# Side-chain preferences of a minibinder against a DUF2442 protein

Target, a DUF2442 domain-containing protein from Chloroflexota: MVWIVDAKYVKDYQIWLRFNDNTEKIIDFKQKIFSENRRIFMPLKDMEYFKQVFLNRDSDTIQWPNGADIAPETLYGWQPIPVLQREPAM

Starting minibinder, 91 residues: MSMRKLLRIFLYYVAAKRGGDAAELVTEAYDVLTDAEEEDSEEARKAYFVDRLRRILNAKGFDGEAFARYVRNVPYEGLGEALIEFALENQ

Folding the sequences together gives this model.
């Protein structure tokens, strides 16, 4: 069973995730969000709302203030952004 | 414990008993739960969720009708715990 142990907003529609097996990913949510039609996900198209993502420690996944969430197993299967595309540290 | 977390635990049990990919089952069931929550009443949410989960269970060789009967008098908010109880009684 996988679950999320840490999460941070990075930039744009990108979130960094760490899973209980210590796998780390940065996932770009833009394409998924803009293809989504269910009412609870519609506010996420606004980047300022998307930035309000948090880790819900009761459900062990990311959530937005209106209750929208995504299963850890779903996120674990998504392709991360390539490491070479990330901002250099210095 | 949240209904989503209890549902995930239950679906890992289903995958362990009948085979298949637990992550695919969880992904499908989360979509069902999200769709159910678009319904305007607790009764409609329960009816939608129970019907769709019954179909998932039948596809995996479980008795989805037994599940539907088991939760007949369970309110929507109690379905997570009821899934775990159903699994324990059918080991």
């Amino acid at each position: 069973m996988v679950w999320i142990v840490d999460a941070k907003y990075v930039k744009d529609y990108q979130i960094w995730l760490r899973f209980n097996d210590n796998t780390e990913k940065i996932i770009d949510f833009k394409q998924k969000i803009f293809s989504e039609n269910r009412r609870i996900f519609m506010p996420l198209k606004d980047m300022e709302y998307f930035k309000q993502v948090f880790l819900n420690r009761d459900s062990d996944t990311i959530q937005w203030p209106n209750g929208a969430d995504i299963a850890p197993e779903t996120l674990y299967g998504w392709q991360p952004i390539p490491v070479l595309q990330r901002e250099p540290a210095m | 414990m949240s209904m989503r977390k209890l549902l995930r635990i239950f679906l890992y049990y289903v995958a362990a008993k009948r085979g298949g990919d637990a992550a695919e089952l969880v992904t499908e069931a989360y979509d069902v739960l999200t769709d159910a929550e678009e319904e305007d009443s607790e009764e409609a949410r329960k009816a939608y969720f129970v019907d769709r989960l019954r179909r998932i269970l039948n596809a995996k060789g479980f008795d989805g009708e037994a599940f539907a009967r088991y939760v007949r008098n369970v309110p929507y908010e109690g379905l997570g715990e009821a899934l775990i109880e159903f699994a324990l009684e059918n080991q």

The site on the target has a basic region, where loop residue R38 leads into a helix bearing R39, I40 and F41, and an acidic region that includes D58, D60, D69 and E73, near the N-terminal M1. Helix 1 of the binder faces the acidic region and the target's N terminus, while helix 2 runs from target E73 to the arginines.

All structures and effects on binding are predictions, not measurements, and may be mistaken. Mutations always refer to the binder, and each variant is compared with the parent sequence, the best design up to that point.

## Helices 1 and 2 across the site

The variant combining R4Y and R8N in helix 1 with V26F in helix 2 is strongly disfavored by the calculation. In the parent sequence, binder R4 forms a salt bridge with target D69. Binder R8 pairs with target E73 and hydrogen-bonds to the backbone of target V2, and binder V26 rests against the same glutamate. The variant cannot be placed reliably on the target, so its contacts are unknown. Removing positive charges that face an acidic surface is a plausible cause, but no single mutation can be blamed.

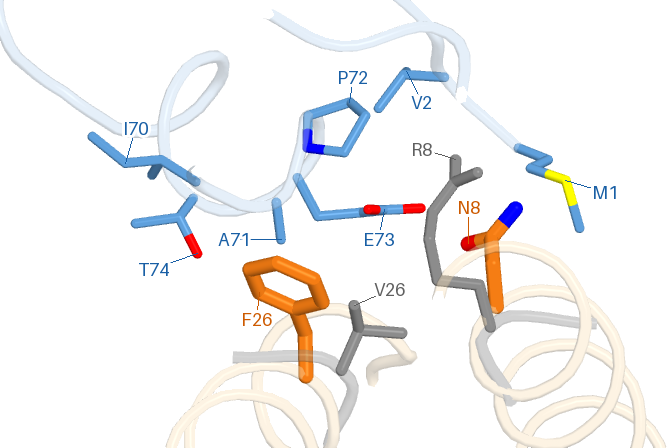
R8N and V26F are overlaid on the parent's pose near target M1, V2, P72 and E73, with old side chains in gray, new ones in orange and target residues in blue. In every panel, a dashed line is a polar contact in that particular model; some don't hold up in repeat predictions, and the text doesn't count them.

The calculation strongly disfavors E38A, at the C-terminal end of helix 2. The glutamate lies against target R38 and R39, engaging R39 through a salt bridge and backbone hydrogen bonding. Alanine keeps no persistent contact, and the salt bridge from binder D35 to target R38 also disappears. A long polar side chain here probably helps anchor this end of the helix.

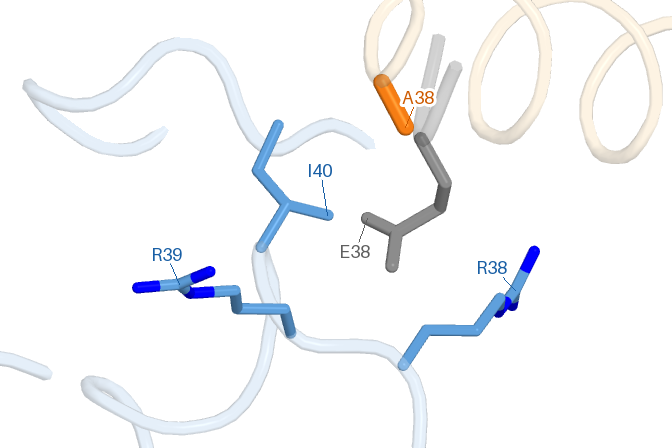
E38A is shown beside target R38, R39 and I40.

Y12F, which removes a hydroxyl group from helix 1, is disfavored. Phenylalanine still sits against target M1 and E73 but cannot make the tyrosine's hydrogen bond to E73, and binder V26 loses touch with that glutamate too. This suggests that position 12 needs a hydrogen-bonding group in addition to the ring.

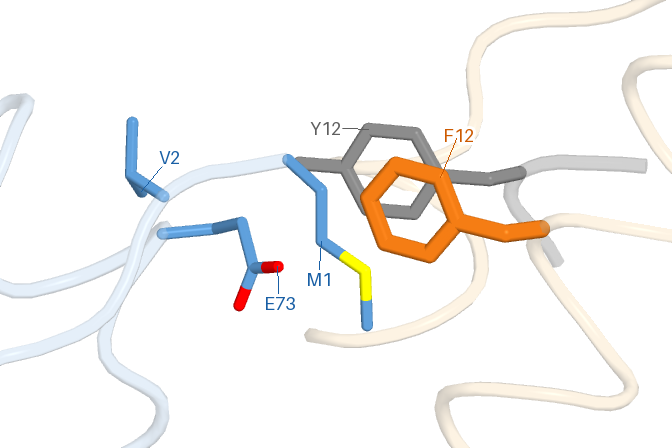
Y12F is shown with target M1, V2 and E73.

## The end of helix 2 and the target's arginines

D40E, in the loop after helix 2, is essentially neutral in the calculation and is not kept. The aspartate only grazes target R39, and the longer glutamate finds no lasting partner. With the charge preserved and little contact at stake, the lack of effect is reasonable.

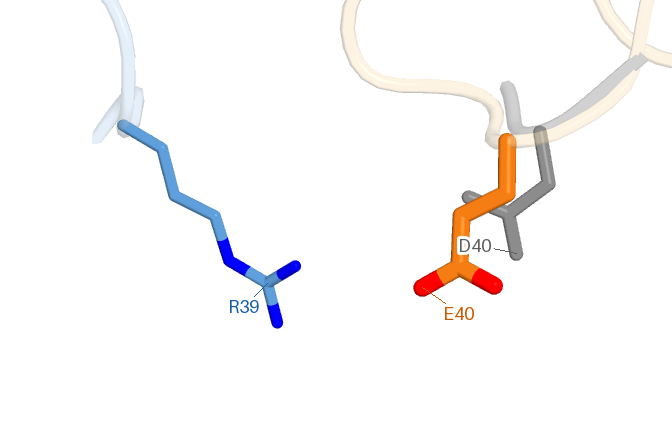
D40E is shown near target R39.

The helix 2 mutation D35V is disfavored by the calculation. Aspartate forms a salt bridge with target R38, whereas valine, nonpolar and branched, does not consistently reach the target. Binder E38 also loses a backbone hydrogen bond to target R39, so the cost may combine a missing charge pair with a disturbance one turn along the helix.

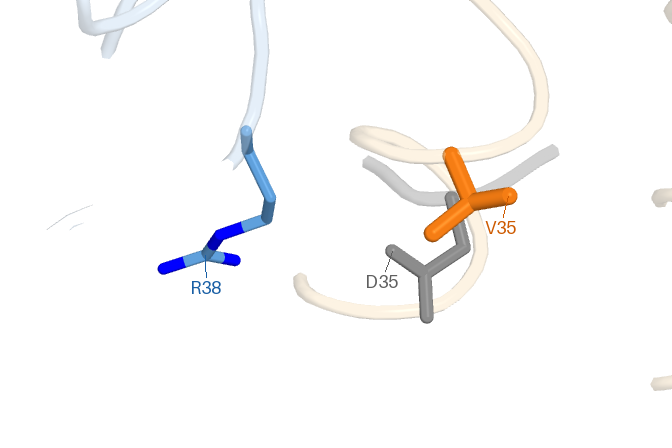
D35V is shown opposite target R38.

Introducing an acid nearby with T34E is also disfavored. Both threonine and glutamate fit against target R38 and F41, but the new carboxylate lies close to target D69. Repulsion between these like charges is the likely penalty, and a neighboring arginine is apparently not enough to offset it.

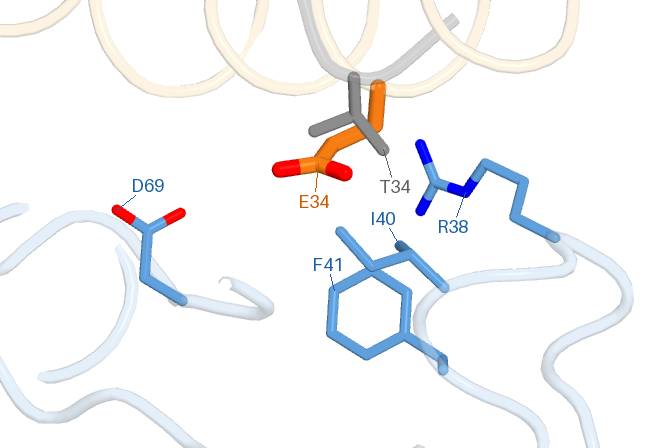
T34E is shown among target R38, I40, F41 and D69.

## The surfaces around target E73 and I40

Y12H, in helix 1, is favored by the calculation and enters the parent sequence. Histidine preserves the packing with target M1 and E73 and, unlike phenylalanine, the hydrogen bond to E73. Binder R8 also gains a hydrogen bond to the backbone of target S59. The smaller polar ring may satisfy the glutamate while letting the nearby arginine settle more fully into the site.

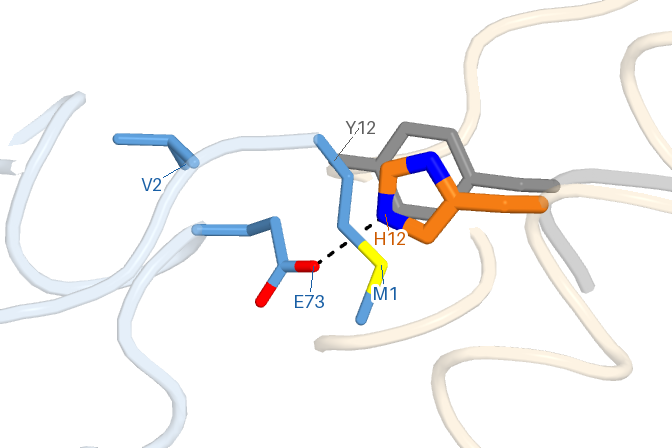
Y12H is shown with target M1, V2 and E73.

The calculation favors E37D, which shortens an acidic side chain in helix 2, and this mutation is carried forward as well. The backbone hydrogen bond to target R39 remains, and the aspartate now nestles against target I40. Binder E38 gives up its salt bridge with target R39, so the closer fit at I40 appears to outweigh that charge pair.

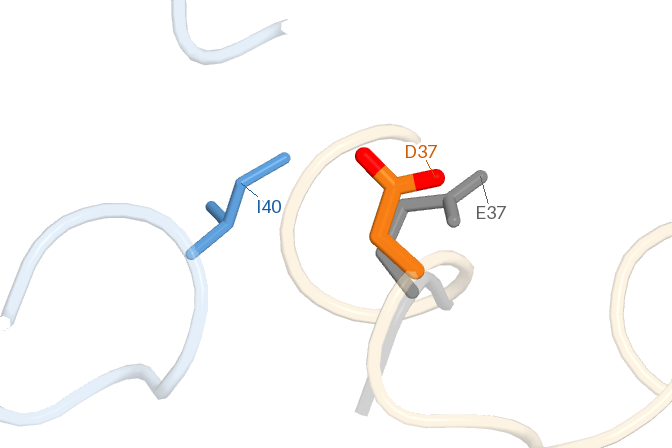
E37D is shown next to target I40.

A23I, near the start of helix 2, is disfavored. Alanine makes only glancing contact with target E73, and isoleucine meets it more fully. However, binder R8 no longer lies against target M1, and binder D37 loses its backbone hydrogen bond to target R39. A branched, nonpolar group may be a poor neighbor for the carboxylate, or it may shift the binder enough to cancel the local gain.

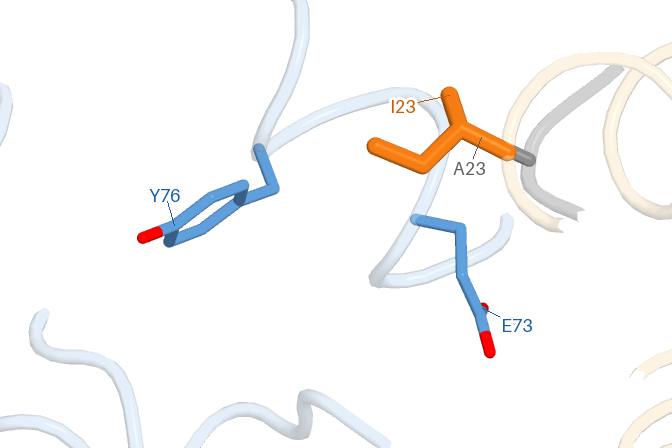
A23I is shown with target E73 and Y76.

## Contacts with the target backbone

Truncating a helix 1 arginine with R8A is strongly disfavored by the calculation. In the parent sequence, this side chain lies along target M1, P72 and E73, forms a salt bridge with E73 and hydrogen-bonds to the backbones of target V2 and S59. Alanine merely brushes M1 and E73. The salt bridge between binder E38 and target R39 returns but does not compensate. Arginine's combination of reach, charge and hydrogen-bond donors seems particularly suited to this position.

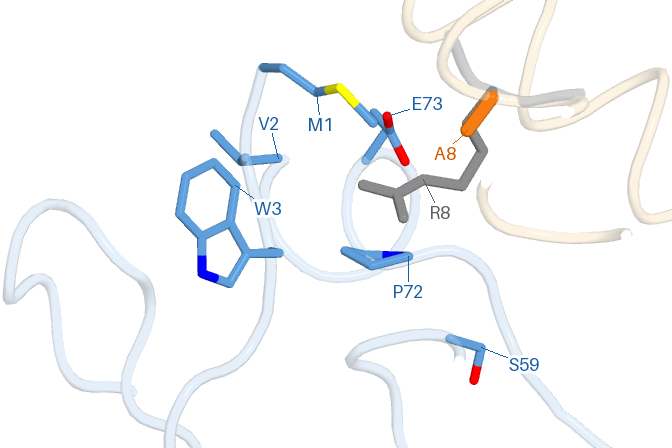
R8A is shown among target M1, V2, S59, P72 and E73.

E38N, at the end of helix 2, is strongly disfavored too. The parent's glutamate rests on target R39 and hydrogen-bonds to its backbone, while asparagine scarcely reaches that residue. Binder D31 also loses its backbone hydrogen bond to target R38. Asparagine is polar, but it is probably too short to span the gap.

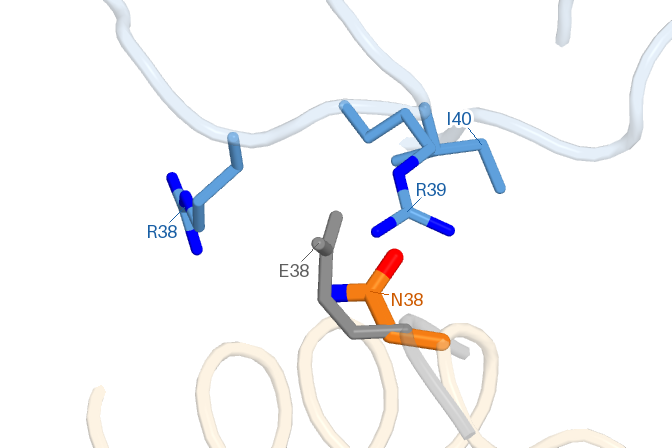
E38N is shown beside target R38, R39 and I40.

With E38Q at the same position, the calculation shows no clear preference, and the parent sequence keeps its glutamate. Glutamine retains the hydrogen bond to the backbone of target R39, although its packing moves from R39 to target R38. Together with the alanine and asparagine variants, this implies that length and hydrogen bonding matter more here than negative charge.

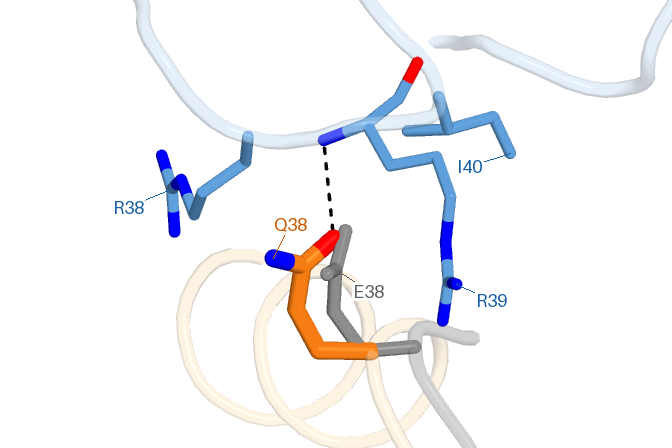
E38Q is shown beside target R38, R39 and I40.

## The flanks of the site and the center of helix 2

A variant carrying A23H in helix 2, P75S in a loop and E81A in helix 5 is favored by the calculation, and all three mutations pass into the parent sequence. Where alanine hardly met target E73, histidine lies against both E73 and target Y76. A flat, polar ring may suit this acidic and aromatic surface better than isoleucine does. Binder positions 75 and 81 have no stable target contact before or after. Histidine is therefore the visible change at the interface, but its contribution cannot be separated from possible effects of the other two mutations on the fold.

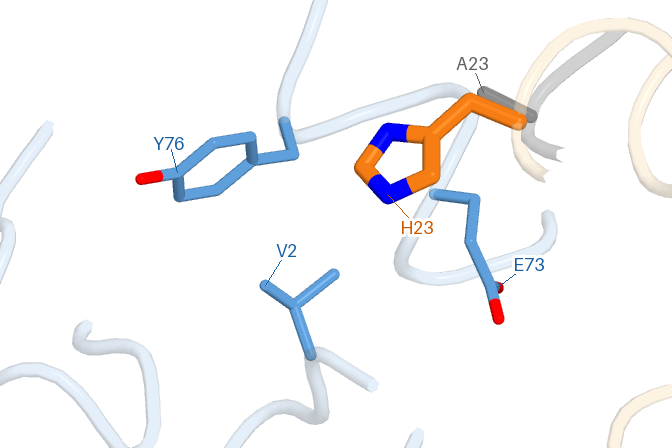
A23H is shown with target V2, E73 and Y76.

Combining S2H in the N-terminal loop, K5V in helix 1 and D37W in helix 2 makes little difference to the calculation, and the variant is not adopted. Histidine extends the serine's contact with target D58 to include S59. Valine trades the lysine's salt bridge with target D60 for contact with S59, and tryptophan leans on target I40 as the aspartate did. Elsewhere, binder Y30 gains contact with target D69, binder R8 loses its hydrogen bond to the target S59 backbone, and binder E38 parts from target R38. These gains and losses may cancel, so the mutations need not be individually neutral.

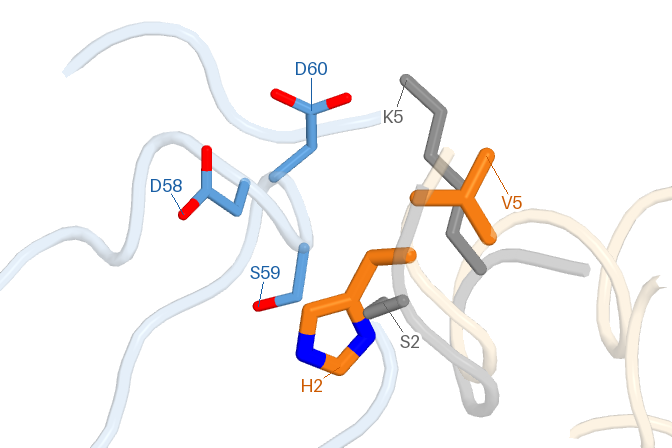
K5V and S2H are shown near target D58, S59 and D60.

The calculation strongly disfavors S2T, R8A and E38F together. Threonine adds target S59 to the existing contact with D58, but alanine again forfeits the arginine's salt bridge and hydrogen bonds. Phenylalanine lies against target R39 and I40 without the glutamate's hydrogen bond to the R39 backbone. Nearby, binder D31 loses its backbone hydrogen bond to target R38, and binder D35 and D40 lose their salt bridges with target R38 and R39, respectively. Given its effect alone, R8A could account for the result, which leaves the share of the other mutations unresolved.

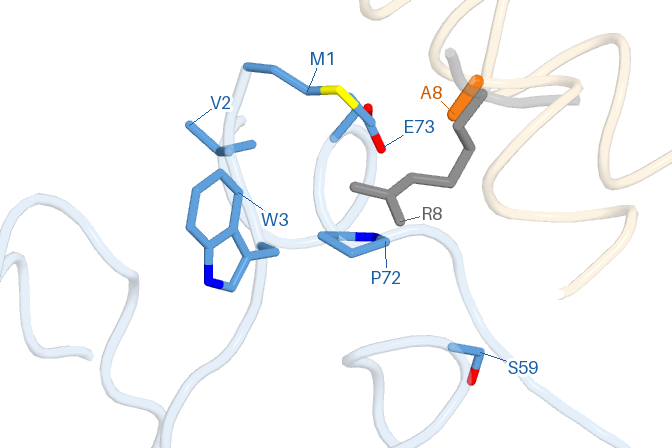
The R8A mutation of this variant is shown among target M1, V2, S59, P72 and E73.

D31N, in the middle of helix 2, is neither favored nor disfavored, so the aspartate stays. Asparagine keeps the backbone hydrogen bond to target R38 and replaces the salt bridge to that residue with a hydrogen bond. A neutral polar partner for the arginine appears sufficient here.

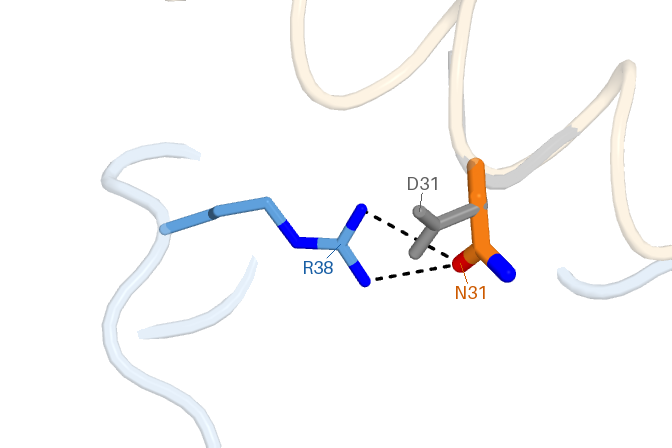
D31N is shown opposite target R38.

The calculation is largely indifferent to S2G, in the binder's N-terminal loop, and the parent sequence is unchanged. Serine touches target D58, whereas glycine has no sustained contact with the target. This peripheral interaction probably contributes little.

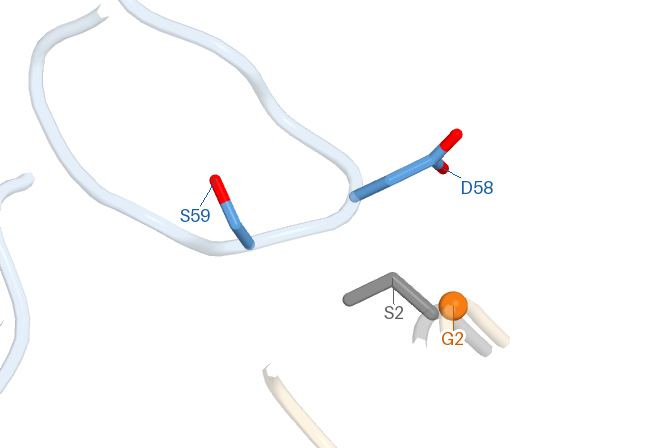
S2G is shown near target D58 and S59.

## The interface as a whole

The best design overall carries Y12H, A23H, E37D, P75S and E81A. The calculation strongly favors it over the starting design, and its interface is predicted with confidence.

Final sequence: MSMRKLLRIFLHYVAAKRGGDAHELVTEAYDVLTDADEEDSEEARKAYFVDRLRRILNAKGFDGEAFARYVRNVSYEGLGAALIEFALENQ

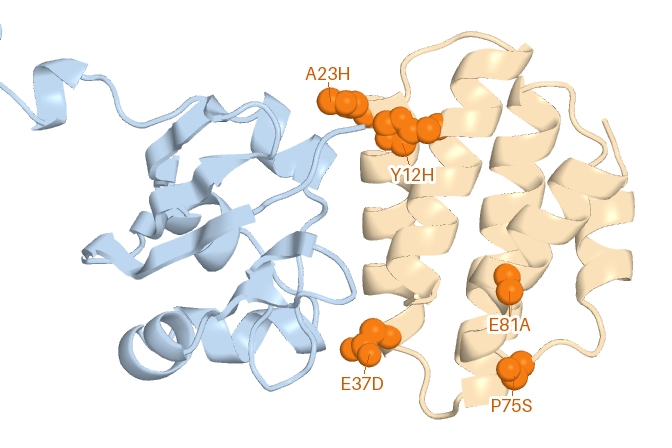
The final complex is shown with the target in pale blue, the binder in pale orange and the side chains that differ from the start as orange spheres.

Around target M1 and E73, the predictions favor an arginine at binder position 8, which pairs with the glutamate and reaches the target backbone. At position 12 they favor a hydrogen-bonding ring, with histidine ahead of tyrosine and phenylalanine behind both. Histidine also appears to suit position 23, against target E73 and Y76, although it is tested only alongside other mutations. Binder R4, T27 and Y30 meet the target segment from D69 to T74 in the model, but no variant isolates their roles.

Around target R38, R39 and I40, the predictions favor a long polar side chain at binder position 38, either glutamate or glutamine, that can hydrogen-bond to the R39 backbone. Aspartate is preferred to valine at position 35 and to glutamate at position 37. Position 31 accepts aspartate or asparagine, and at the edge of the site position 2 can do without a side chain.

The changes to avoid, according to the predictions, are shortening the side chains at binder positions 8 and 38, removing the hydrogen-bonding group at 12, placing branched nonpolar residues at 23 or 35, and putting an acid at 34, close to target D69.